A binder for this site on an Arf-GAP domain-containing protein has to fit a chemically mixed surface. Arginines, with long flexible stems and charged tips, lie among nonpolar side chains, hydroxyl groups and exposed loop backbone. Covering such a surface displaces water, and the new contacts must repay that cost.

The target sequence is: MAAGAGGRKPGSPRDAESEVWSRRVRDLVGSGPGNRLCFECGQRGVTYVDITLGSFVCTGCSGALRGLNPPHRVKSISMTTFTESEVLFLQSRGNEACRKVWLGSFDPRTSLLPDSRDPQKVKEFLQEKYEKKRWEGC

The starting design, a 71-residue minibinder with three helices, is: SKRREKMKKKLFKEYKAGMLKSLIAEQEFYKNKGNYKQKPNPIPKSEEEWYKYFLWFLEIDKGYLDPELAG

The two are predicted to dock like this:
Amino acid sequence: MAAGAGGRKPGSPRDAESEVWSRRVRDLVGSGPGNRLCFECGQRGVTYVDITLGSFVCTGCSGALRGLNPPHRVKSISMTTFTESEVLFLQSRGNEACRKVWLGSFDPRTSLLPDSRDPQKVKEFLQEKYEKKRWEGC
Amino acid sequence: SKRREKMKKKLFKEYKAGMLKSLIAEQEFYKNKGNYKQKPNPIPKSEEEWYKYFLWFLEIDKGYLDPELAG
Repeated sequence: MAAGAGGRKPGSPRDAESEVWSRRVRDLVGSGPGNRLCFECGQRGVTYVDITLGSFVCTGCSGALRGLNPPHRVKSISMTTFTESEVLFLQSRGNEACRKVWLGSFDPRTSLLPDSRDPQKVKEFLQEKYEKKRWEGC
Repeated sequence: SKRREKMKKKLFKEYKAGMLKSLIAEQEFYKNKGNYKQKPNPIPKSEEEWYKYFLWFLEIDKGYLDPELAG
């Protein structure tokens, strides 16, 4: 007879599989082109995914993305789990693909990425990018 | 090395401070909205959990701790 935690069954294969997929997300940051820099502000130190777009972002920009209308769904890379479908989505996208779509007409000679330490500038930039689609390449 | 360990300790404190601020803001955001399907990320309660997540973060970008590898 199992004397474990209150007679619960052992963890399902799905729980173990979710941990495998979460590790794969961590690997995608290190292996994909441009994924180590925040898609929104360009700073090193990616900690979240924007699961709405398939991009990788820093902590500060994740909060601003959550505040858009409509909000983007953001998930901590380290502190949450991922499904196979989420991993495949992130693998098929990434920051390089997102740049072609959302910054396709972005010209660094005439526009600047925001400083993530200035939340108001980040918010304004993201509203221009996603709500007004100012630099959309398609 | 002693220099690498000192740097790692400093980065851990910065990582935790930044993430904690974000998690607190996330909790307030979902508390005030009520209707969102996504639950906020839980705030780690132990230094052991925080350090585990920090080590995973360092594995994400091997050049983050070592400036020579960052380019």

All structures and outcomes described here are predictions of a structural model, plausible but untested by experiment.

## Mutant 1: A25Q/E26D

In the binder's first helix, Glu26 rests against target Arg66, which Ala25 only grazes. Computed binding goes down when both are changed, and the model cannot place the mutant reliably. The shorter aspartate may reach Arg66 less easily, but the glutamine could also be responsible.

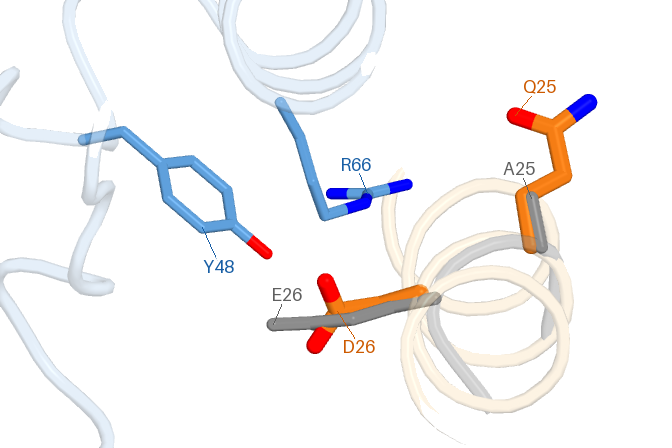
A25Q/E26D is overlaid on the earlier pose, with old side chains in gray, new ones in orange, and target Tyr48 and Arg66 in blue. The close-ups each come from a single predicted structure, whose polar contacts are dashed; the text counts only contacts that most of the models share.

## Mutant 2: Y64D

Tyr64, in the binder's third helix, lies against target Arg44 and Gly45. Aspartate here ranks lower than the starting design. No dependable pose emerges, but the result suggests that a small carboxylate cannot replace the broad ring, even near an arginine.

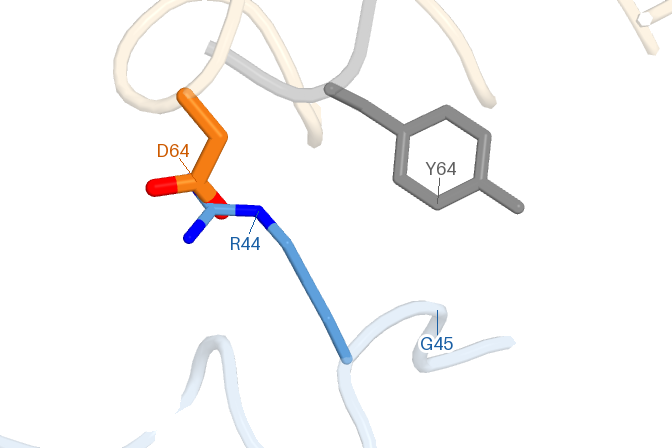
Y64D is overlaid on the earlier pose beside target Arg44 and Gly45.

## Mutant 3: L23M

Leu23 of the binder's first helix contacts target Met79. The calculation disfavors methionine and leaves its binding geometry uncertain. Both side chains are nonpolar, so leucine's branched shape or lower flexibility may make the difference.

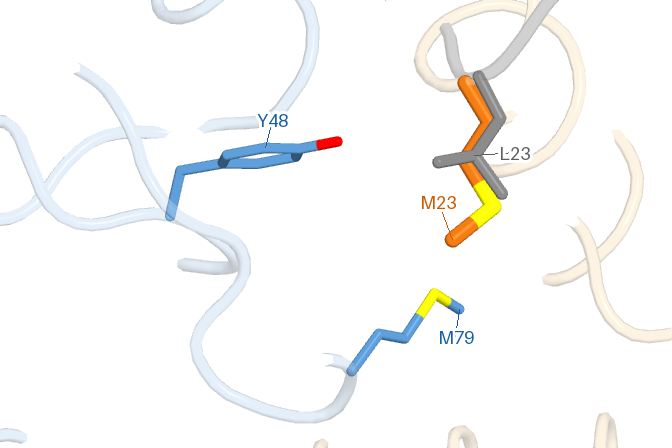
L23M appears on the earlier pose with target Tyr48 and Met79.

## Mutant 4: S22W/I60Q

Binder Ser22, in the first helix, brushes target Tyr48, Thr59, Ser62 and Arg66, while Ile60, in the second, meets target Arg26 and Val29. This pair is expected to reduce affinity. Crowding by tryptophan and loss of isoleucine's nonpolar contact are both plausible causes, though there is no reliable structure to inspect.

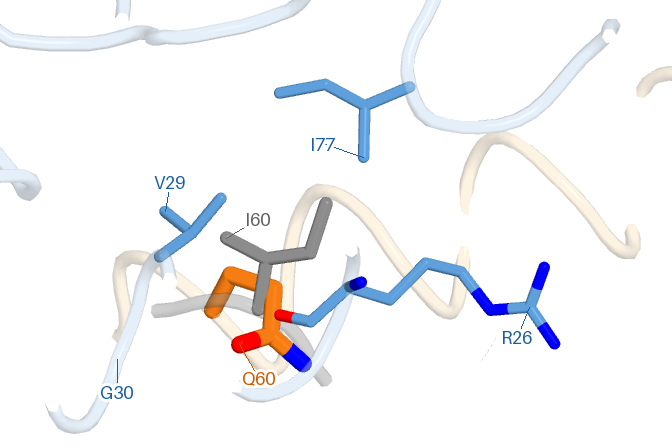
I60Q is shown with target Arg26, Val29, Gly30 and Ile77.

## Mutant 5: D61F

From a binder loop, Asp61 touches target Arg36 and forms a salt bridge with target Arg44. With phenylalanine, computed binding falls and the pose becomes uncertain. A bulky ring without hydrogen-bonding groups may be a poor match for these polar surroundings.

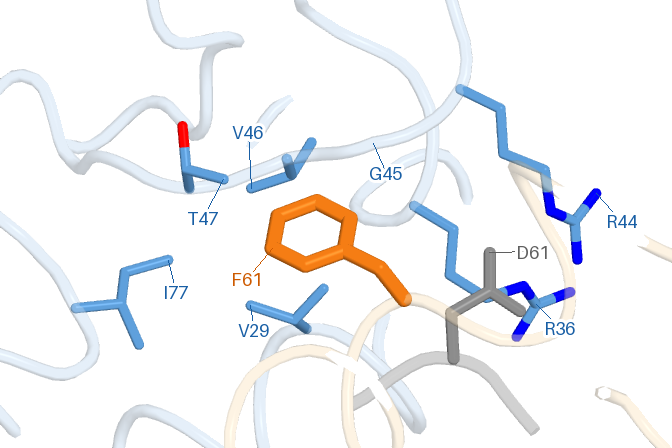
D61F is placed on the earlier pose among target residues including Arg36, Arg44, Gly45 and Val46.

## Mutant 6: W50Y

Trp50, in the binder's second helix, leans on target Met79. The tyrosine mutant ranks lower and has no well-defined placement. Its smaller ring may cover the methionine less well or give the binder's own fold less support.

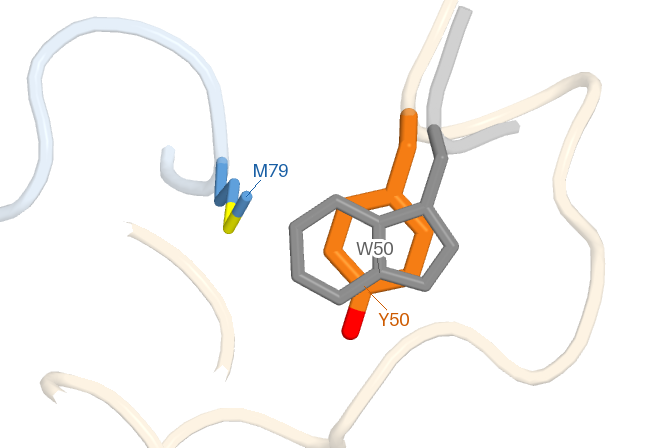
W50Y is overlaid on the earlier pose next to target Met79.

## Mutant 7: E26Q/P44I

Binder Glu26 contacts target Arg66, and Pro44, in a binder loop, contacts target Met79. The double change is disfavored by the calculation, which yields no trustworthy complex. Glutamine removes a charge near the arginine and isoleucine frees a backbone that proline constrained, so either could be costly.

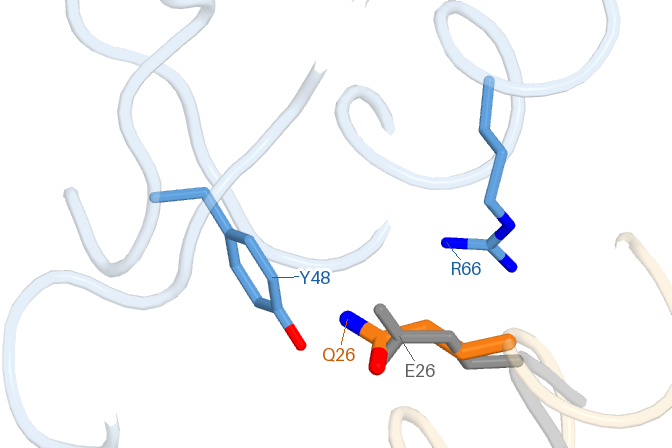
E26Q appears on the earlier pose with target Tyr48 and Arg66.

## Mutant 8: Y53R/W56N

On the binder's second helix, Tyr53 lies against target Ser78 and Met79, and Trp56 against target Arg26 and Ser78. Replacing both rings lowers computed binding. The geometry is unresolved; lost packing or a new positive charge facing an arginine-rich surface may contribute, but neither change can be singled out.

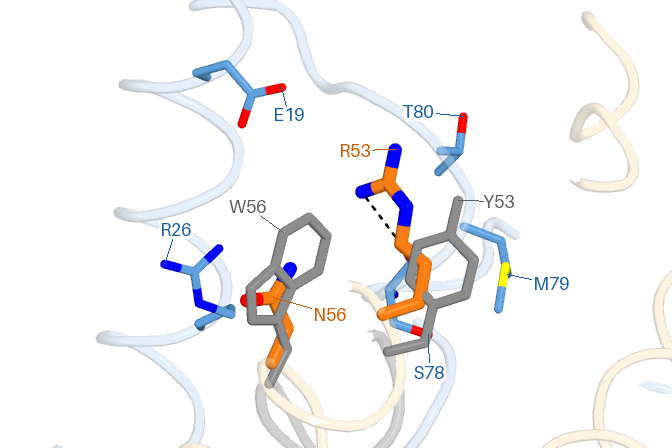
Y53R/W56N is shown with target Glu19, Arg26, Ser78, Met79 and Thr80.

## Mutant 9: S22D/E26H

Binder Ser22 and Glu26 sit a helical turn apart and both touch target Arg66, the serine only lightly. Reduced affinity is predicted for this mutant, and the model settles on no clear pose. An acid at position 22 apparently does not compensate for the one removed at 26, and may carry its own cost.

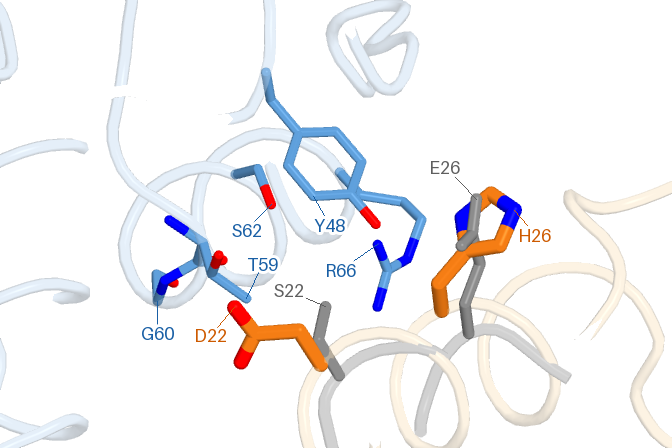
S22D/E26H is overlaid on the earlier pose near target Tyr48, Thr59, Ser62 and Arg66.

## Mutant 10: S22E/F57E

Here the lightly engaged binder Ser22 changes along with Phe57, which extends from the second helix onto target Gly45 and Thr47. The mutant ranks lower, so the starting design remains the best design so far. Putting a charge where the ring lay may be expensive, although the uncertain pose and the second change leave this unproven.

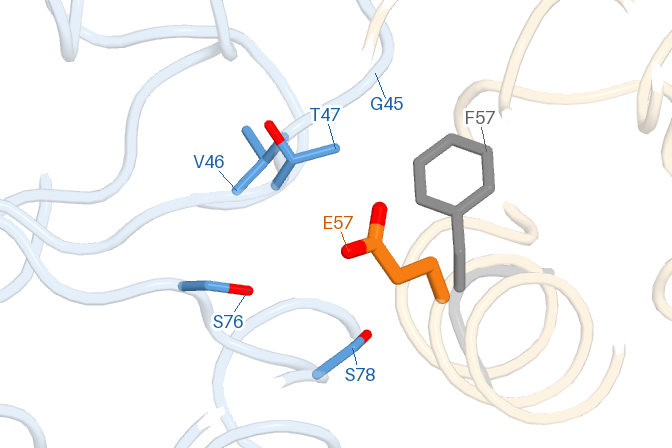
F57E is placed on the earlier pose with target Gly45, Val46, Thr47, Ser76 and Ser78.

## Mutant 11: W56D

Binder Trp56, whose ring contacts target Arg26 and Ser78, now changes alone. Computed binding rises sharply, and this becomes the best design so far.

Asp56 keeps contact with target Arg26, adds a salt bridge to it, and hydrogen-bonds to target Ser78. Binder Asp61 also gains packing against target Arg44. The likely advantage is that one carboxylate satisfies both a charge and a hydroxyl that the ring merely covered. Y53R/W56N, which also removes this ring, shows how little a double mutant can say about one position.

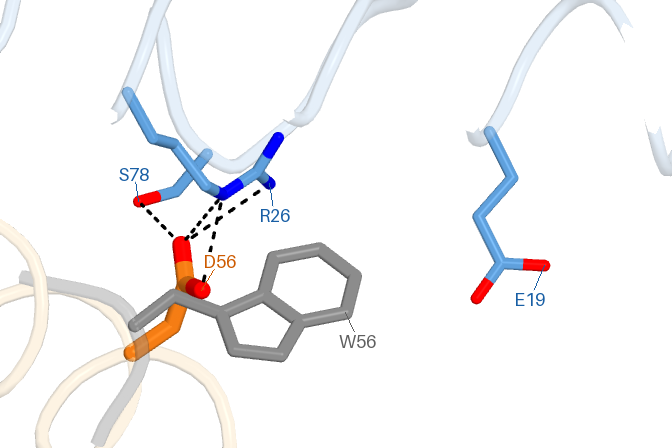
W56D is shown with target Glu19, Arg26 and Ser78.

## Mutant 12: D61N

In the W56D design, binder Asp61 rests on target Arg44 and forms a salt bridge with it. The calculation favors asparagine, and the change is carried forward.

Asn61 gives up the salt bridge, but contacts target Gly45 and hydrogen-bonds to the backbone of target Val46. Nearby, binder Tyr64 leaves target Gly45 and gains Arg36, while binder Leu65 meets target Arg44. An amide can donate as well as accept hydrogen bonds, which may suit this backbone better than either aspartate or phenylalanine.

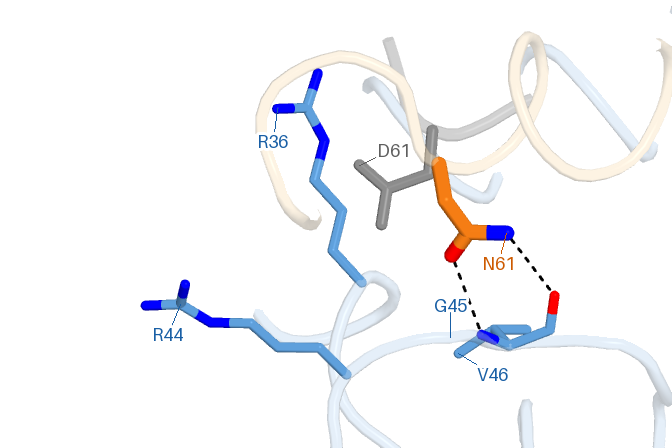
D61N is shown with target Arg36, Arg44, Gly45 and Val46.

## Mutant 13: F57M

Binder Phe57 still covers target Gly45 and Thr47. Methionine is expected to reduce affinity relative to W56D/D61N and is not kept. Met57 only skims target Thr47 and Ser78, and binder Met19 loses contact with target Thr59. A flat ring probably fits here better than a flexible chain, a reading consistent with S22E/F57E.

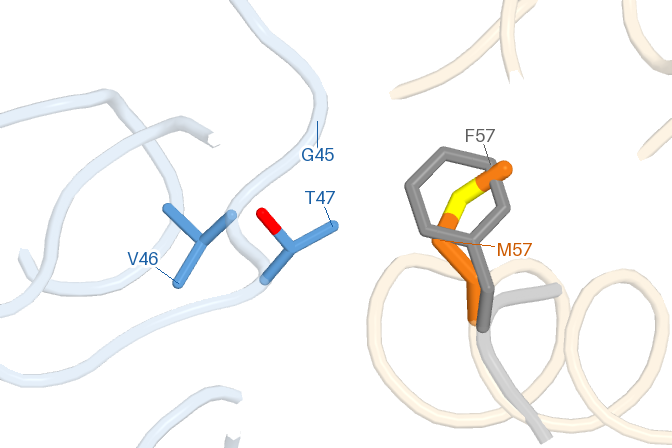
F57M is shown with target Gly45, Val46 and Thr47.

## Mutant 14: I60V/Y64W

In the best design so far, binder Ile60 touches target Arg26, Val29 and Ile77, and binder Tyr64 touches target Arg36 and Leu37. Computed binding drops, and neither change is retained. The shorter Val60 no longer reaches target Ile77. Trp64 lies against target Arg44 instead of tyrosine's partners, and binder Leu65 loses that arginine. Either disturbance could explain the decline.

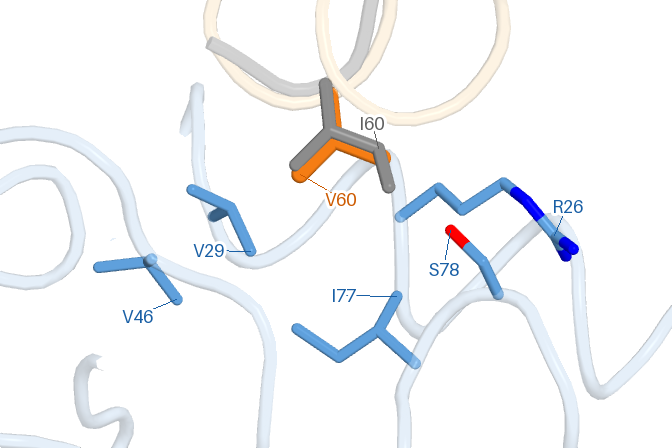
I60V is shown with target Arg26, Val29, Val46, Ile77 and Ser78.

## Mutant 15: Q38D/P67E

Gln38, in a binder loop, hydrogen-bonds to target Arg73 and the backbone of Val74, whereas Pro67, in the binder's third helix, has no lasting target contact. The mutant ranks higher than W56D/D61N, and both changes are kept.

Asp38 now packs against target Arg73 and Glu67 against target Arg44, each forming a salt bridge. Binder Tyr64 returns from target Arg36 to Gly45, while binder Asp56 and Leu65 lose their packing with target Ser78 and Arg44, respectively. The new charge pairs probably outweigh these losses, though their separate contributions are unknown.

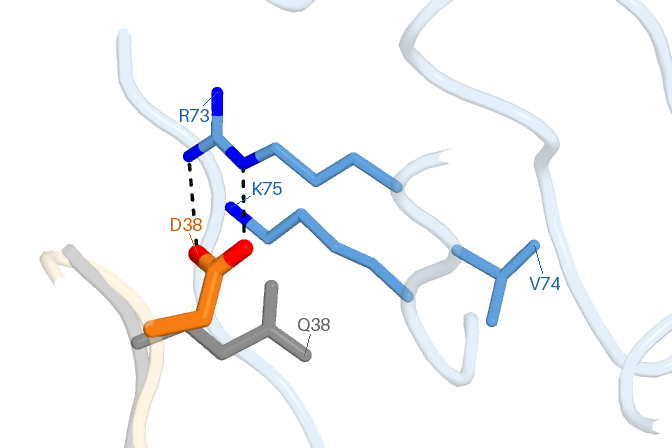
Q38D is shown with target Arg73, Val74 and Lys75.

## Mutant 16: S22A/K39E

Binder Ser22 now hydrogen-bonds to target Tyr48, and Lys39, in a binder loop, has no consistent partner on the target. Computed binding is essentially unchanged, so the pair is not adopted. Ala22 loses the hydrogen bond and only grazes target Thr59 and Arg66, binder Met19 loses target Thr59, and Glu39 finds no steady partner. The lost contacts may be worth little, or the two changes may offset each other.

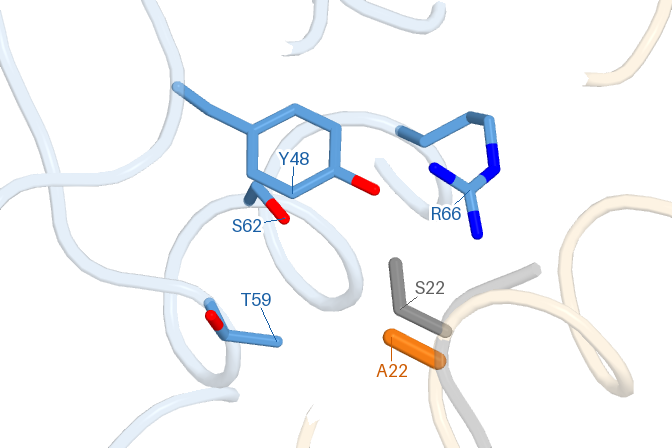
S22A is shown with target Tyr48, Thr59, Ser62 and Arg66.

## What the target asks of a binder

The best design overall carries Q38D/W56D/D61N/P67E. It ranks far higher than the start, and its interface is predicted with confidence.

Its sequence is: SKRREKMKKKLFKEYKAGMLKSLIAEQEFYKNKGNYKDKPNPIPKSEEEWYKYFLDFLEINKGYLDEELAG

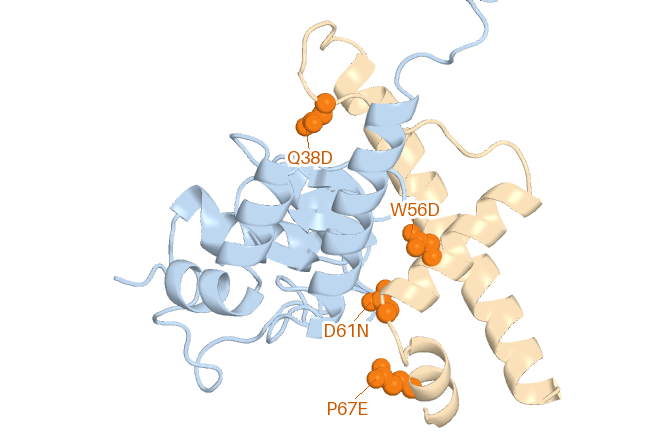
The final complex shows the target in pale blue and the binder in pale orange, with the Q38D/W56D/D61N/P67E side chains as orange spheres.

The predictions favor acidic side chains placed within reach of the target's arginines. The clearest case is binder Asp56, which engages target Arg26 and Ser78. Binder Asp38 and Glu67, favored as a pair, meet target Arg73 and Arg44, while binder Glu26 and Glu68 form further salt bridges with target Arg66 and Arg44. At binder position 61, however, a neutral amide that bonds to the target backbone is preferred over an acid.

Alongside these polar contacts, the calculation favors closely fitted packing: binder Leu23 on target Met79, Phe57 on target Gly45 and Thr47, and Tyr64 on target Arg44 and Gly45. Binder Met19, Tyr53 and Ile60 also carry the modelled interface, though none is tested alone. Tryptophan is preferred over tyrosine at binder position 50, despite lying outside the final interface.

The predictions argue against a bulky ring at binder position 61, against trading packed rings for acids indiscriminately, as in Y64D, and against assuming that methionine can stand in for a nonpolar side chain of another shape.